The target is an elongation factor EFG domain-containing protein from Endopterygota.

Target sequence: MLEEAGLVLLEPIMQLEIVTPELHSASVIGDLGRRRAEIQEITLRKSDKIIRSLTPLSELLGYATKLRILTSGTGNFSLEFDSYRRMTCSDEQEAIRNITGF

Starting minibinder: RSEEERRELALRHLLLLFLILAEAADIDVDEDELREAVREAIAEPYPEEFVYEDGDFTISARATEDGLIEARITNRETGNSATGKMPRVDQ

Predicted structure:
């Protein structure tokens, strides 16, 4: 089998930093749970929550729109690469199809 | 052979990053045009700064001291911007 030779499809895991007013933070945190995010740190700066998580890059397509809705336009985010992670079997099959479809 | 596949995968992941950043900057981009801009942003030896401008947005990229590429997309009409960092595509 192709993947048994040590070649695996990797996905980028991003350090996602979100800055949002405290009143929207619960909605933001709830949404992150749906995106395979691993929350690393939550800090409070004045009236803003700063949420740092590790989130697969593919889960963040469309995220800007969702965050805008969740925070009524007041939240923002930034991304920095963290690492590559080995994909699950089902995610790997879907990703292979998408990448080789070019 | 395998190296070419990894390079192409890395470029596709960087394109995903820029699509996410463009959405964050409220930019409606043509994916093919964005792909070309991303290829140009990473095509030359770093640490040089690369800037690509369109009437609606600016893409800039630069190498960081830790060997990553720092990317920024700015919506020129609204002033919104988004940033991200990714590994260089070294080939």
């Amino acid at each position: 089998m192709l993947e048994e030779a040590g070649l695996v499809l990797l996905e980028p895991i991003m350090q996602l930093e979100i800055v949002t007013p405290e009143l929207h933070s619960a909605s933001v945190i709830g949404d992150l749970g749906r995106r395979r995010a691993e929350i690393q740190e939550i800090t409070l700066r004045k009236s803003d929550k700063i949420i740092r998580s590790l989130t697969p890059l593919s889960e963040l397509l469309g995220y800007a729109t969702k965050l805008r809705i969740l925070t009524s336009g007041t939240g923002n985010f930034s991304l920095e690469f963290d690492s590559y992670r080995r994909m699950t079997c089902s995610d790997e099959q879907e990703a292979i199809r998408n990448i080789t479809g070019f | 052979r395998s190296e070419e596949e990894r390079r192409e995968l890395a470029l596709r992941h960087l394109l995903l990053l820029f699509l996410i950043l463009a959405e964050a900057a409220d930019i409606d981009v043509d994916e093919d045009e964005l792909r070309e801009a991303v290829r140009e942003a990473i095509a030359e030896p770093y640490p040089e700064e690369f800037v690509y401008e369109d009437g609606d947005f600016t893409i800039s990229a630069r190498a960081t001291e830790d060997g990553l590429i720092e990317a920024r997309i700015t919506n020129r009409e609204t002033g919104n911007s988004a940033t991200g960092k990714m590994p260089r595509v070294d080939q």

Every structure and outcome described here is a computational prediction, and none comes from a laboratory measurement.

The variant p.His13Met is predicted to bind more weakly than the starting design. His13, in the binder's first helix, rests against target Pro12, whereas with methionine the complex cannot be modelled reliably. The flat, polar ring may fit here in a way that a flexible chain does not. The starting design is kept.

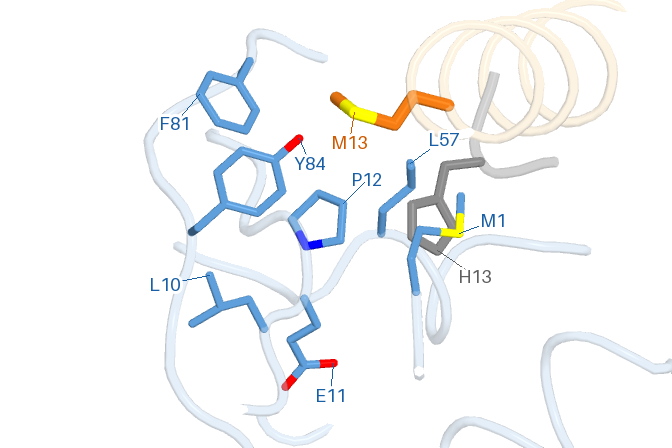
Binder p.His13Met near target Pro12 and Tyr84, with the old side chain gray, the new one orange and target residues blue. Here and below, any dashes link polar atoms that lie close in one sampled model; the description keeps to bonds found in a majority of the models.

The pair p.Leu16Ile + p.Leu17Val is predicted to be neutral. Binder position 16 keeps target Leu57 and adds Leu61, while position 17 trades target Leu79 for Leu57. Elsewhere, binder Arg12 loses target Phe102 and binder Ile20 loses target Leu57. The hydrophobic contacts seem merely redistributed, and neither mutation is retained.

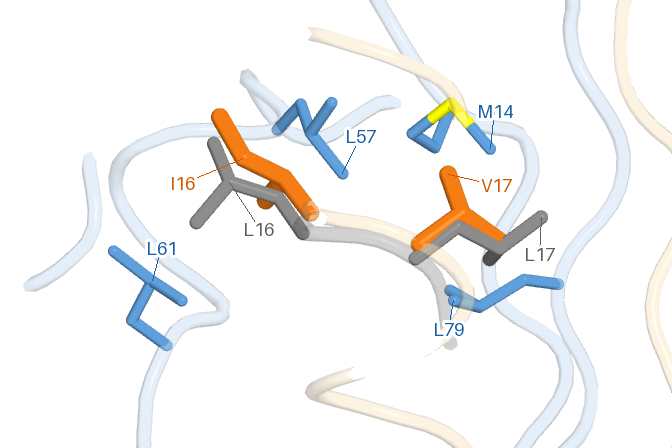
Binder p.Leu16Ile + p.Leu17Val among target Met14, Leu57, Leu61 and Leu79.

With p.Leu9Val, the design is expected to be a stronger binder. Leucine at this first-helix position touches target Leu9 and Ile99, but the shorter valine has no consistent partner, and binder Arg12 also lets go of target Phe102. These lost contacts do not explain the gain. This variant becomes the best design so far.

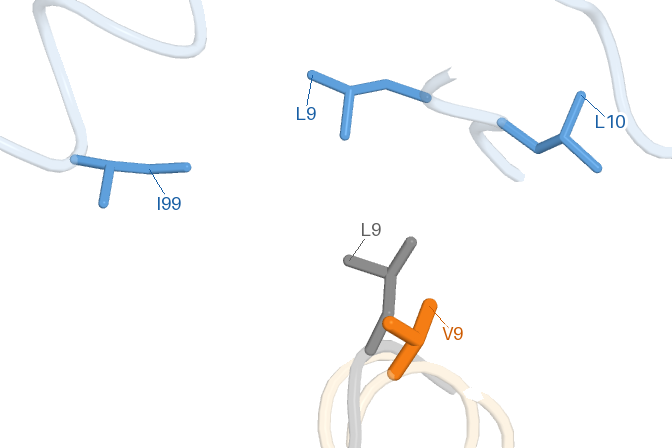
Binder p.Leu9Val beside target Leu9, Leu10 and Ile99.

Combining p.Leu17Lys + p.Leu19Ser + p.Glu23Ala gives a large predicted loss. No dependable binding mode emerges. Beforehand, binder Leu17 meets target Leu79, binder Leu19 grazes target Leu61, and binder Glu23 hydrogen-bonds to the backbone of target Gly62 and to both backbone and side chain of Thr65. Alanine cannot make those side-chain bonds, and lysine brings charge to a greasy surface, so either could contribute.

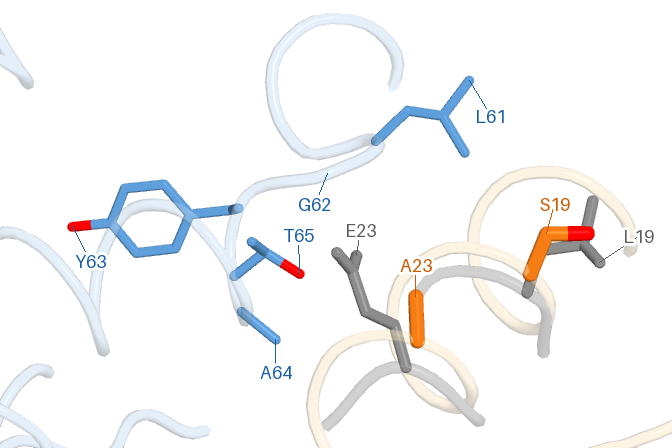
Binder p.Glu23Ala and p.Leu19Ser by target Leu61 to Thr65, with the variant overlaid on the earlier pose.

The variant p.Glu5Phe + p.His13Met + p.Thr83Met is predicted to be deleterious. The new phenylalanine reaches target Leu7, methionine at 13 preserves the contact with target Pro12, and methionine at 83 only brushes target Ser78 and Leu79. Binder Met86, meanwhile, loses target Met14. Since p.His13Met is unfavorable alone, it is a plausible contributor.

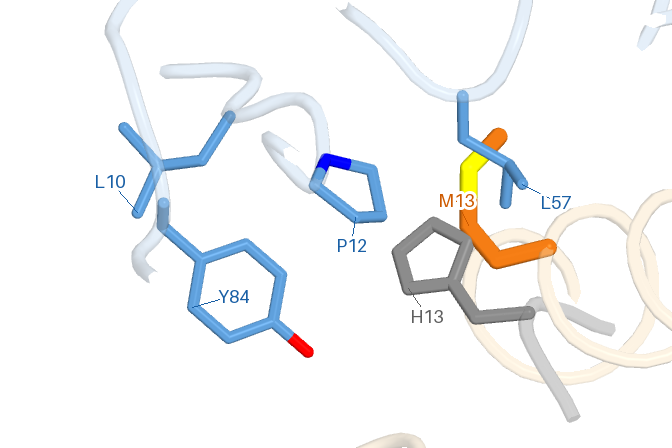
Binder p.His13Met with target Leu10, Pro12, Leu57 and Tyr84.

For p.Glu5Lys + p.Glu23Leu + p.Ala24Met, the prediction is much weaker binding. The binder can no longer be placed with any certainty. Its Glu5 has no regular partner to lose, but leucine cannot reproduce the side-chain hydrogen bonds of Glu23. Binder Ala24 lies against target Phe77, with its backbone bonded to target Arg68, and methionine may be too bulky there.

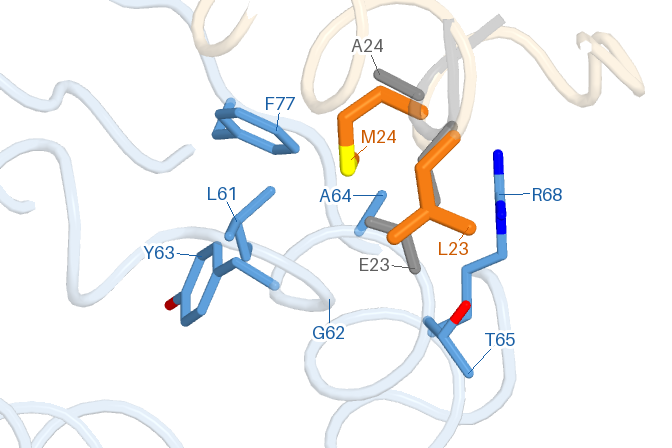
Binder p.Ala24Met and p.Glu23Leu near target Thr65, Arg68 and Phe77, with the variant overlaid on the earlier pose.

The substitutions p.Met86Glu + p.Pro87Gly are predicted to be harmful. Met86, on the binder's fourth strand, nestles among target Pro12, Met14 and Leu57, and the loop residue after it, Pro87, leans on target Phe81 and Tyr84. Both replacements make only glancing contact. A carboxylate and a residue with no side chain are probably poor cover for this nonpolar patch.

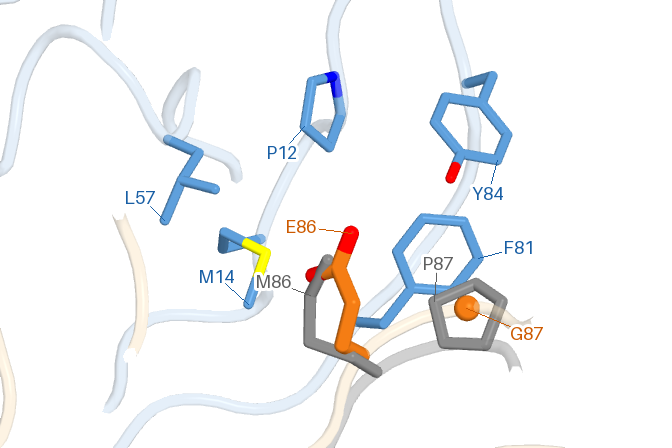
Binder p.Met86Glu + p.Pro87Gly facing target Pro12, Met14, Leu57, Phe81 and Tyr84.

On its own, p.Glu23Lys is expected to make a weaker binder. The pose shifts, leaving lysine against target Leu61 with a main-chain hydrogen bond to Gly62, and the bonds to target Thr65 and Arg68 disappear. Backbone NH groups at the start of a helix, as around target Thr65, generally welcome a carboxylate, which an amine cannot replace. The p.Leu9Val variant remains the best design so far.

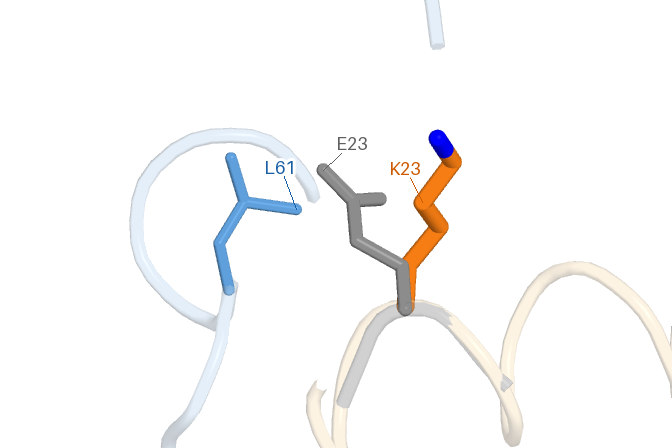
Binder p.Glu23Lys beside target Leu61, with the old binder overlaid on the new pose.

The variant p.Val9Met + p.Glu23Asp + p.Pro87Ala is predicted to bind more tightly. Methionine reaches target Leu10, where valine had no lasting contact, and alanine keeps proline's partners, target Phe81 and Tyr84. Aspartate hydrogen-bonds to the backbone of target Tyr63, Ala64 and Thr65 and to the Thr65 side chain. The shorter acid may cap that helix more neatly than glutamate, although its share of the gain is not isolated. All three mutations are carried forward.

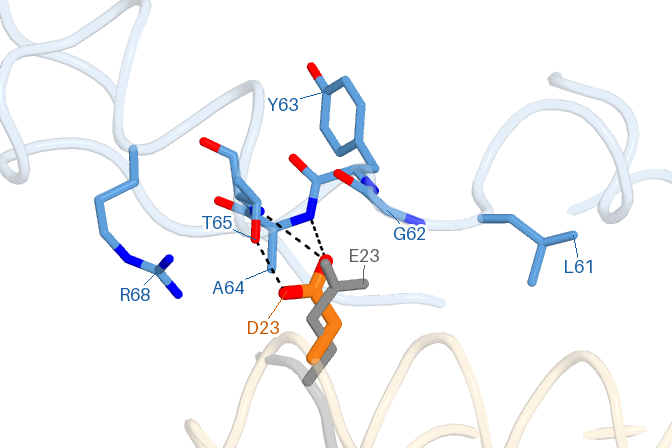
Binder p.Glu23Asp with target Leu61 to Thr65 and Arg68.

A large predicted loss follows p.Met9Lys + p.Leu68Ile + p.Lys85Glu. The arrangement of the complex becomes uncertain. In the parent, binder Met9 touches target Leu10, and binder Leu68, on the third strand, and Lys85, on the fourth, both lie against target Glu80. The Lys85 backbone also pairs with target Leu79 and Phe81. Glutamate at 85 could be repelled by target Glu80, though the other mutations may matter too.

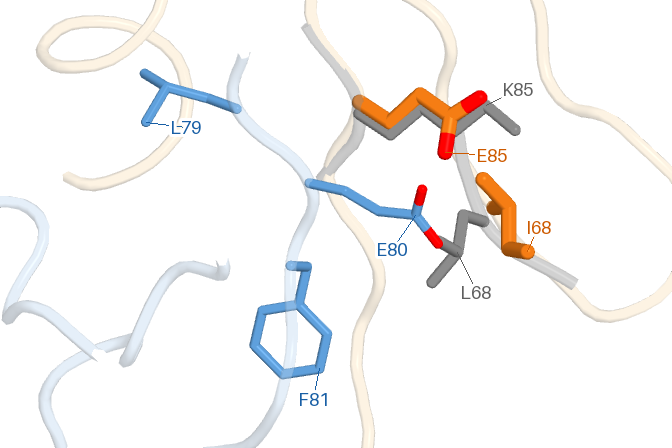
Binder p.Lys85Glu and p.Leu68Ile at target Leu79, Glu80 and Phe81, with the variant overlaid on the earlier pose.

Together, p.His13Tyr + p.Leu16Val + p.Ile20Tyr are predicted to be strongly deleterious. Modelling yields no trustworthy complex. In the best design so far, binder His13 bonds to the backbone of target Leu10 and touches Pro12 and Tyr84. Binder Leu16 covers target Leu57 and Leu61, and binder Ile20 fits among target Leu57, Leu60, Leu61 and Phe77. Tyrosines may overfill these sites while valine falls short.

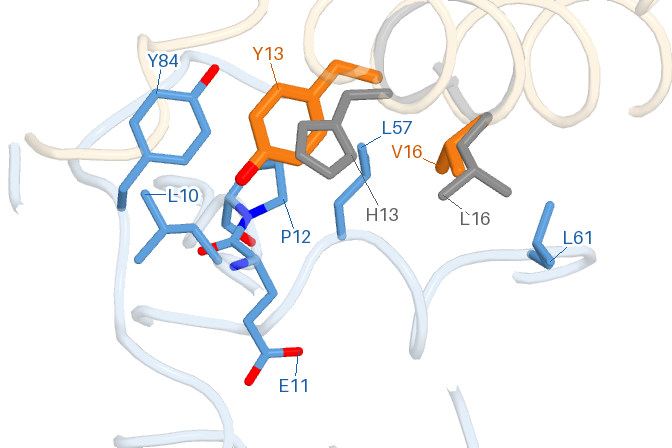
Binder p.His13Tyr and p.Leu16Val near target Leu10, Pro12, Leu57, Leu61 and Tyr84, with the variant overlaid on the earlier pose.

The variant p.Leu17Ile + p.Leu19Arg + p.Asp23Tyr is expected to be a far weaker binder. Its position on the target is unresolved. Binder Leu17 only skims target Leu57 and Leu79 beforehand, so the other changes look more disruptive. Arginine puts a charge where binder Leu19 meets target Leu61, and tyrosine replaces the compact carboxylate bonded to the target's Tyr63 to Thr65 backbone.

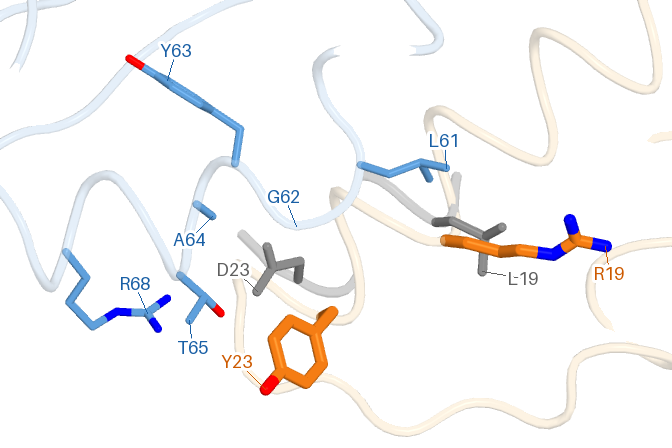
Binder p.Asp23Tyr and p.Leu19Arg by target Leu61 to Thr65 and Arg68, with the variant overlaid on the earlier pose.

With p.Met9Glu + p.Leu17Ala + p.Asp23Ser, binding is predicted to weaken sharply. Again no reliable pose is found. Serine is small and polar, but is unlikely to match aspartate's hydrogen bonds around target Thr65. The variant also places an acid near target Leu10 and trims the side chain facing target Leu57 and Leu79, so the cause cannot be pinned on one position.

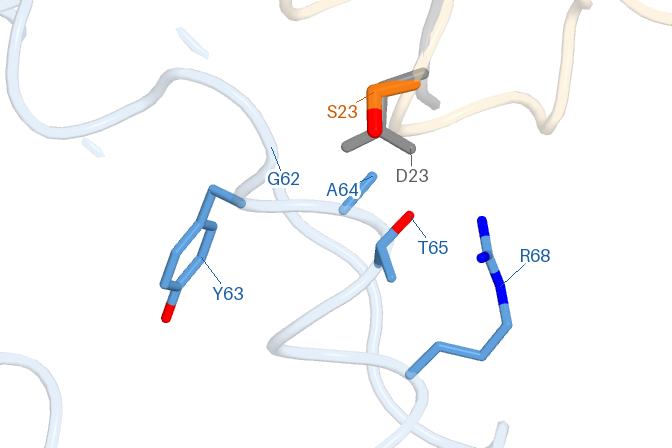
Binder p.Asp23Ser with target Gly62 to Thr65 and Arg68, with the variant overlaid on the earlier pose.

The pair p.Arg12Tyr + p.Asp54Ala is predicted to be beneficial. Binder Arg12 has no persistent contact at this stage, whereas tyrosine hydrogen-bonds to target Asn98 and lies against Asn98 and Ile99. Binder Met9 also picks up target Leu9. Position 54, on the binder's first strand, has no steady partner in either form, so the tyrosine's ring and hydroxyl are the likelier explanation. Both mutations join the best design so far.

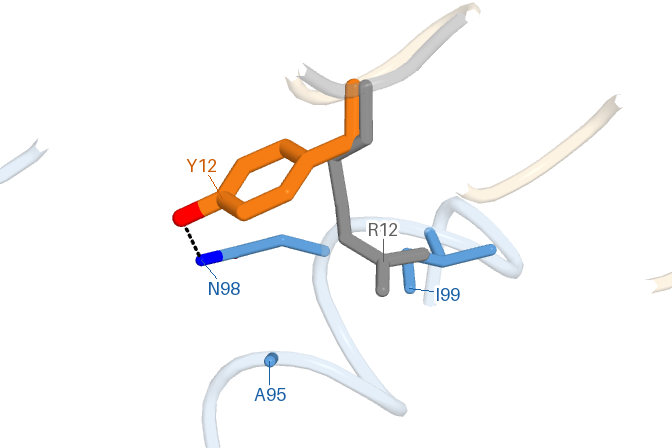
Binder p.Arg12Tyr beside target Ala95, Asn98 and Ile99, with the old binder overlaid on the new pose.

The variant p.Arg1Pro + p.Asp26Glu + p.Gly84Ala brings a predicted gain. In the loop after the binder's first helix, glutamate forms a salt bridge with target Arg68 that the shorter aspartate does not make. On the fourth strand, alanine's methyl group firms up a faint contact with target Leu79. Position 1 has no regular partner before or after, and binder Met9 loses target Leu10. The bridge and the methyl could both help, and all three mutations are kept.

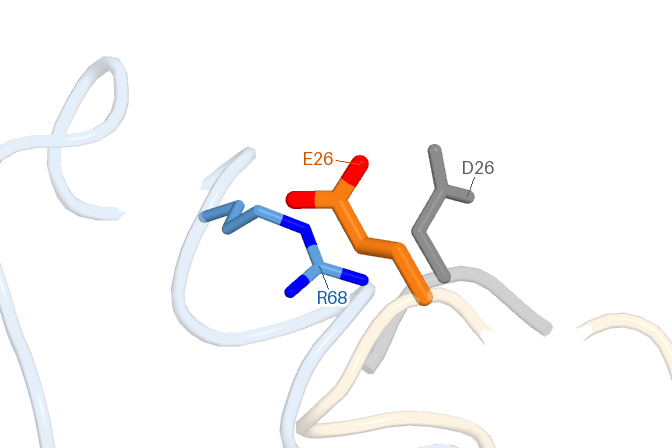
Binder p.Asp26Glu and target Arg68.

Introducing p.Leu68Tyr + p.Lys85Pro + p.Ala87Thr is predicted to be very harmful. Tyrosine gives up leucine's contacts with target Glu80 and Phe81, and threonine loses alanine's with target Phe81 and Tyr84. Proline still touches target Glu80 and keeps the backbone bond to Phe81, but binder Ala84 parts from target Leu79 and binder Met86 from target Pro12. This suggests that the whole strand edge sits less snugly.

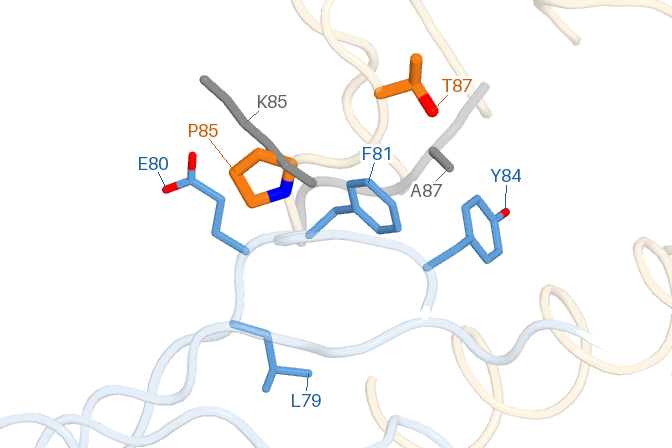
Binder p.Lys85Pro and p.Ala87Thr along target Leu79, Glu80, Phe81 and Tyr84.

The variant p.Leu19Asn + p.Lys85Glu is predicted to bind far more weakly. Asparagine still meets target Leu61, though as a polar partner for a nonpolar residue. Glutamate keeps the backbone bond to target Phe81 but loses lysine's contact with Glu80, as might be expected between like charges. Binder Ala84 loses target Leu79, binder Met86 exchanges target Met14 for Leu57, and binder Met9 gains target Ile99. Either mutation could be responsible, and neither is adopted.

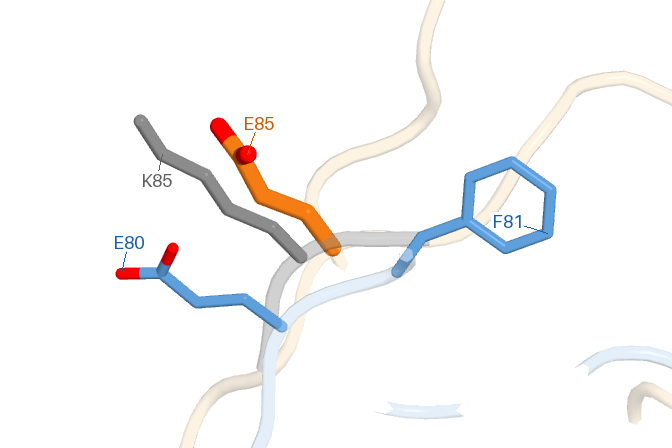
Binder p.Lys85Glu next to target Glu80 and Phe81.

The best design overall carries p.Arg1Pro + p.Leu9Met + p.Arg12Tyr + p.Glu23Asp + p.Asp26Glu + p.Asp54Ala + p.Gly84Ala + p.Pro87Ala. It is predicted to bind much more tightly than the starting design, and its interface is modelled with confidence.

Final sequence: PSEEERREMALYHLLLLFLILADAAEIDVDEDELREAVREAIAEPYPEEFVYEAGDFTISARATEDGLIEARITNRETGNSATAKMARVDQ

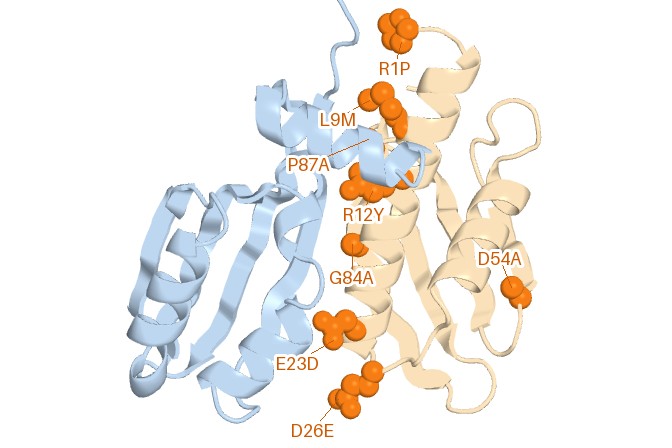
The final complex, with the target pale blue, the binder pale orange and side chains that differ from the start as orange spheres.

The predictions favor a binder that lays a hydrophobic helix face across target Leu57, Leu60, Leu61 and Phe77, using binder Leu16, Leu19, Ile20 and a small Ala24. They favor an acid at binder position 23, aspartate in the best design, to bond with the target's Tyr63 to Thr65 backbone, and glutamate at 26 to reach target Arg68. Earlier in the helix, histidine at 13 suits target Pro12 and tyrosine at 12 suits target Asn98 and Ile99. Position 9 accepts valine or methionine.

Along the target's Leu79 to Phe81 strand, the models favor backbone pairing through binder Lys85, supported by Leu68 and Ala84. Binder Met86 covers target Pro12 and Met14, and alanine or proline at 87 meets target Phe81 and Tyr84. Binder Asp66 remains close to the like-charged target Glu80, a possible weakness that no variant tests.

The clearest things to avoid are methionine at binder position 13 and lysine at 23, each predicted to be harmful alone. Evidence from combined mutations also argues against other non-acidic residues at 23, polar or charged residues at 19, acids at 85 or 86, and bulky side chains at 20 or 24.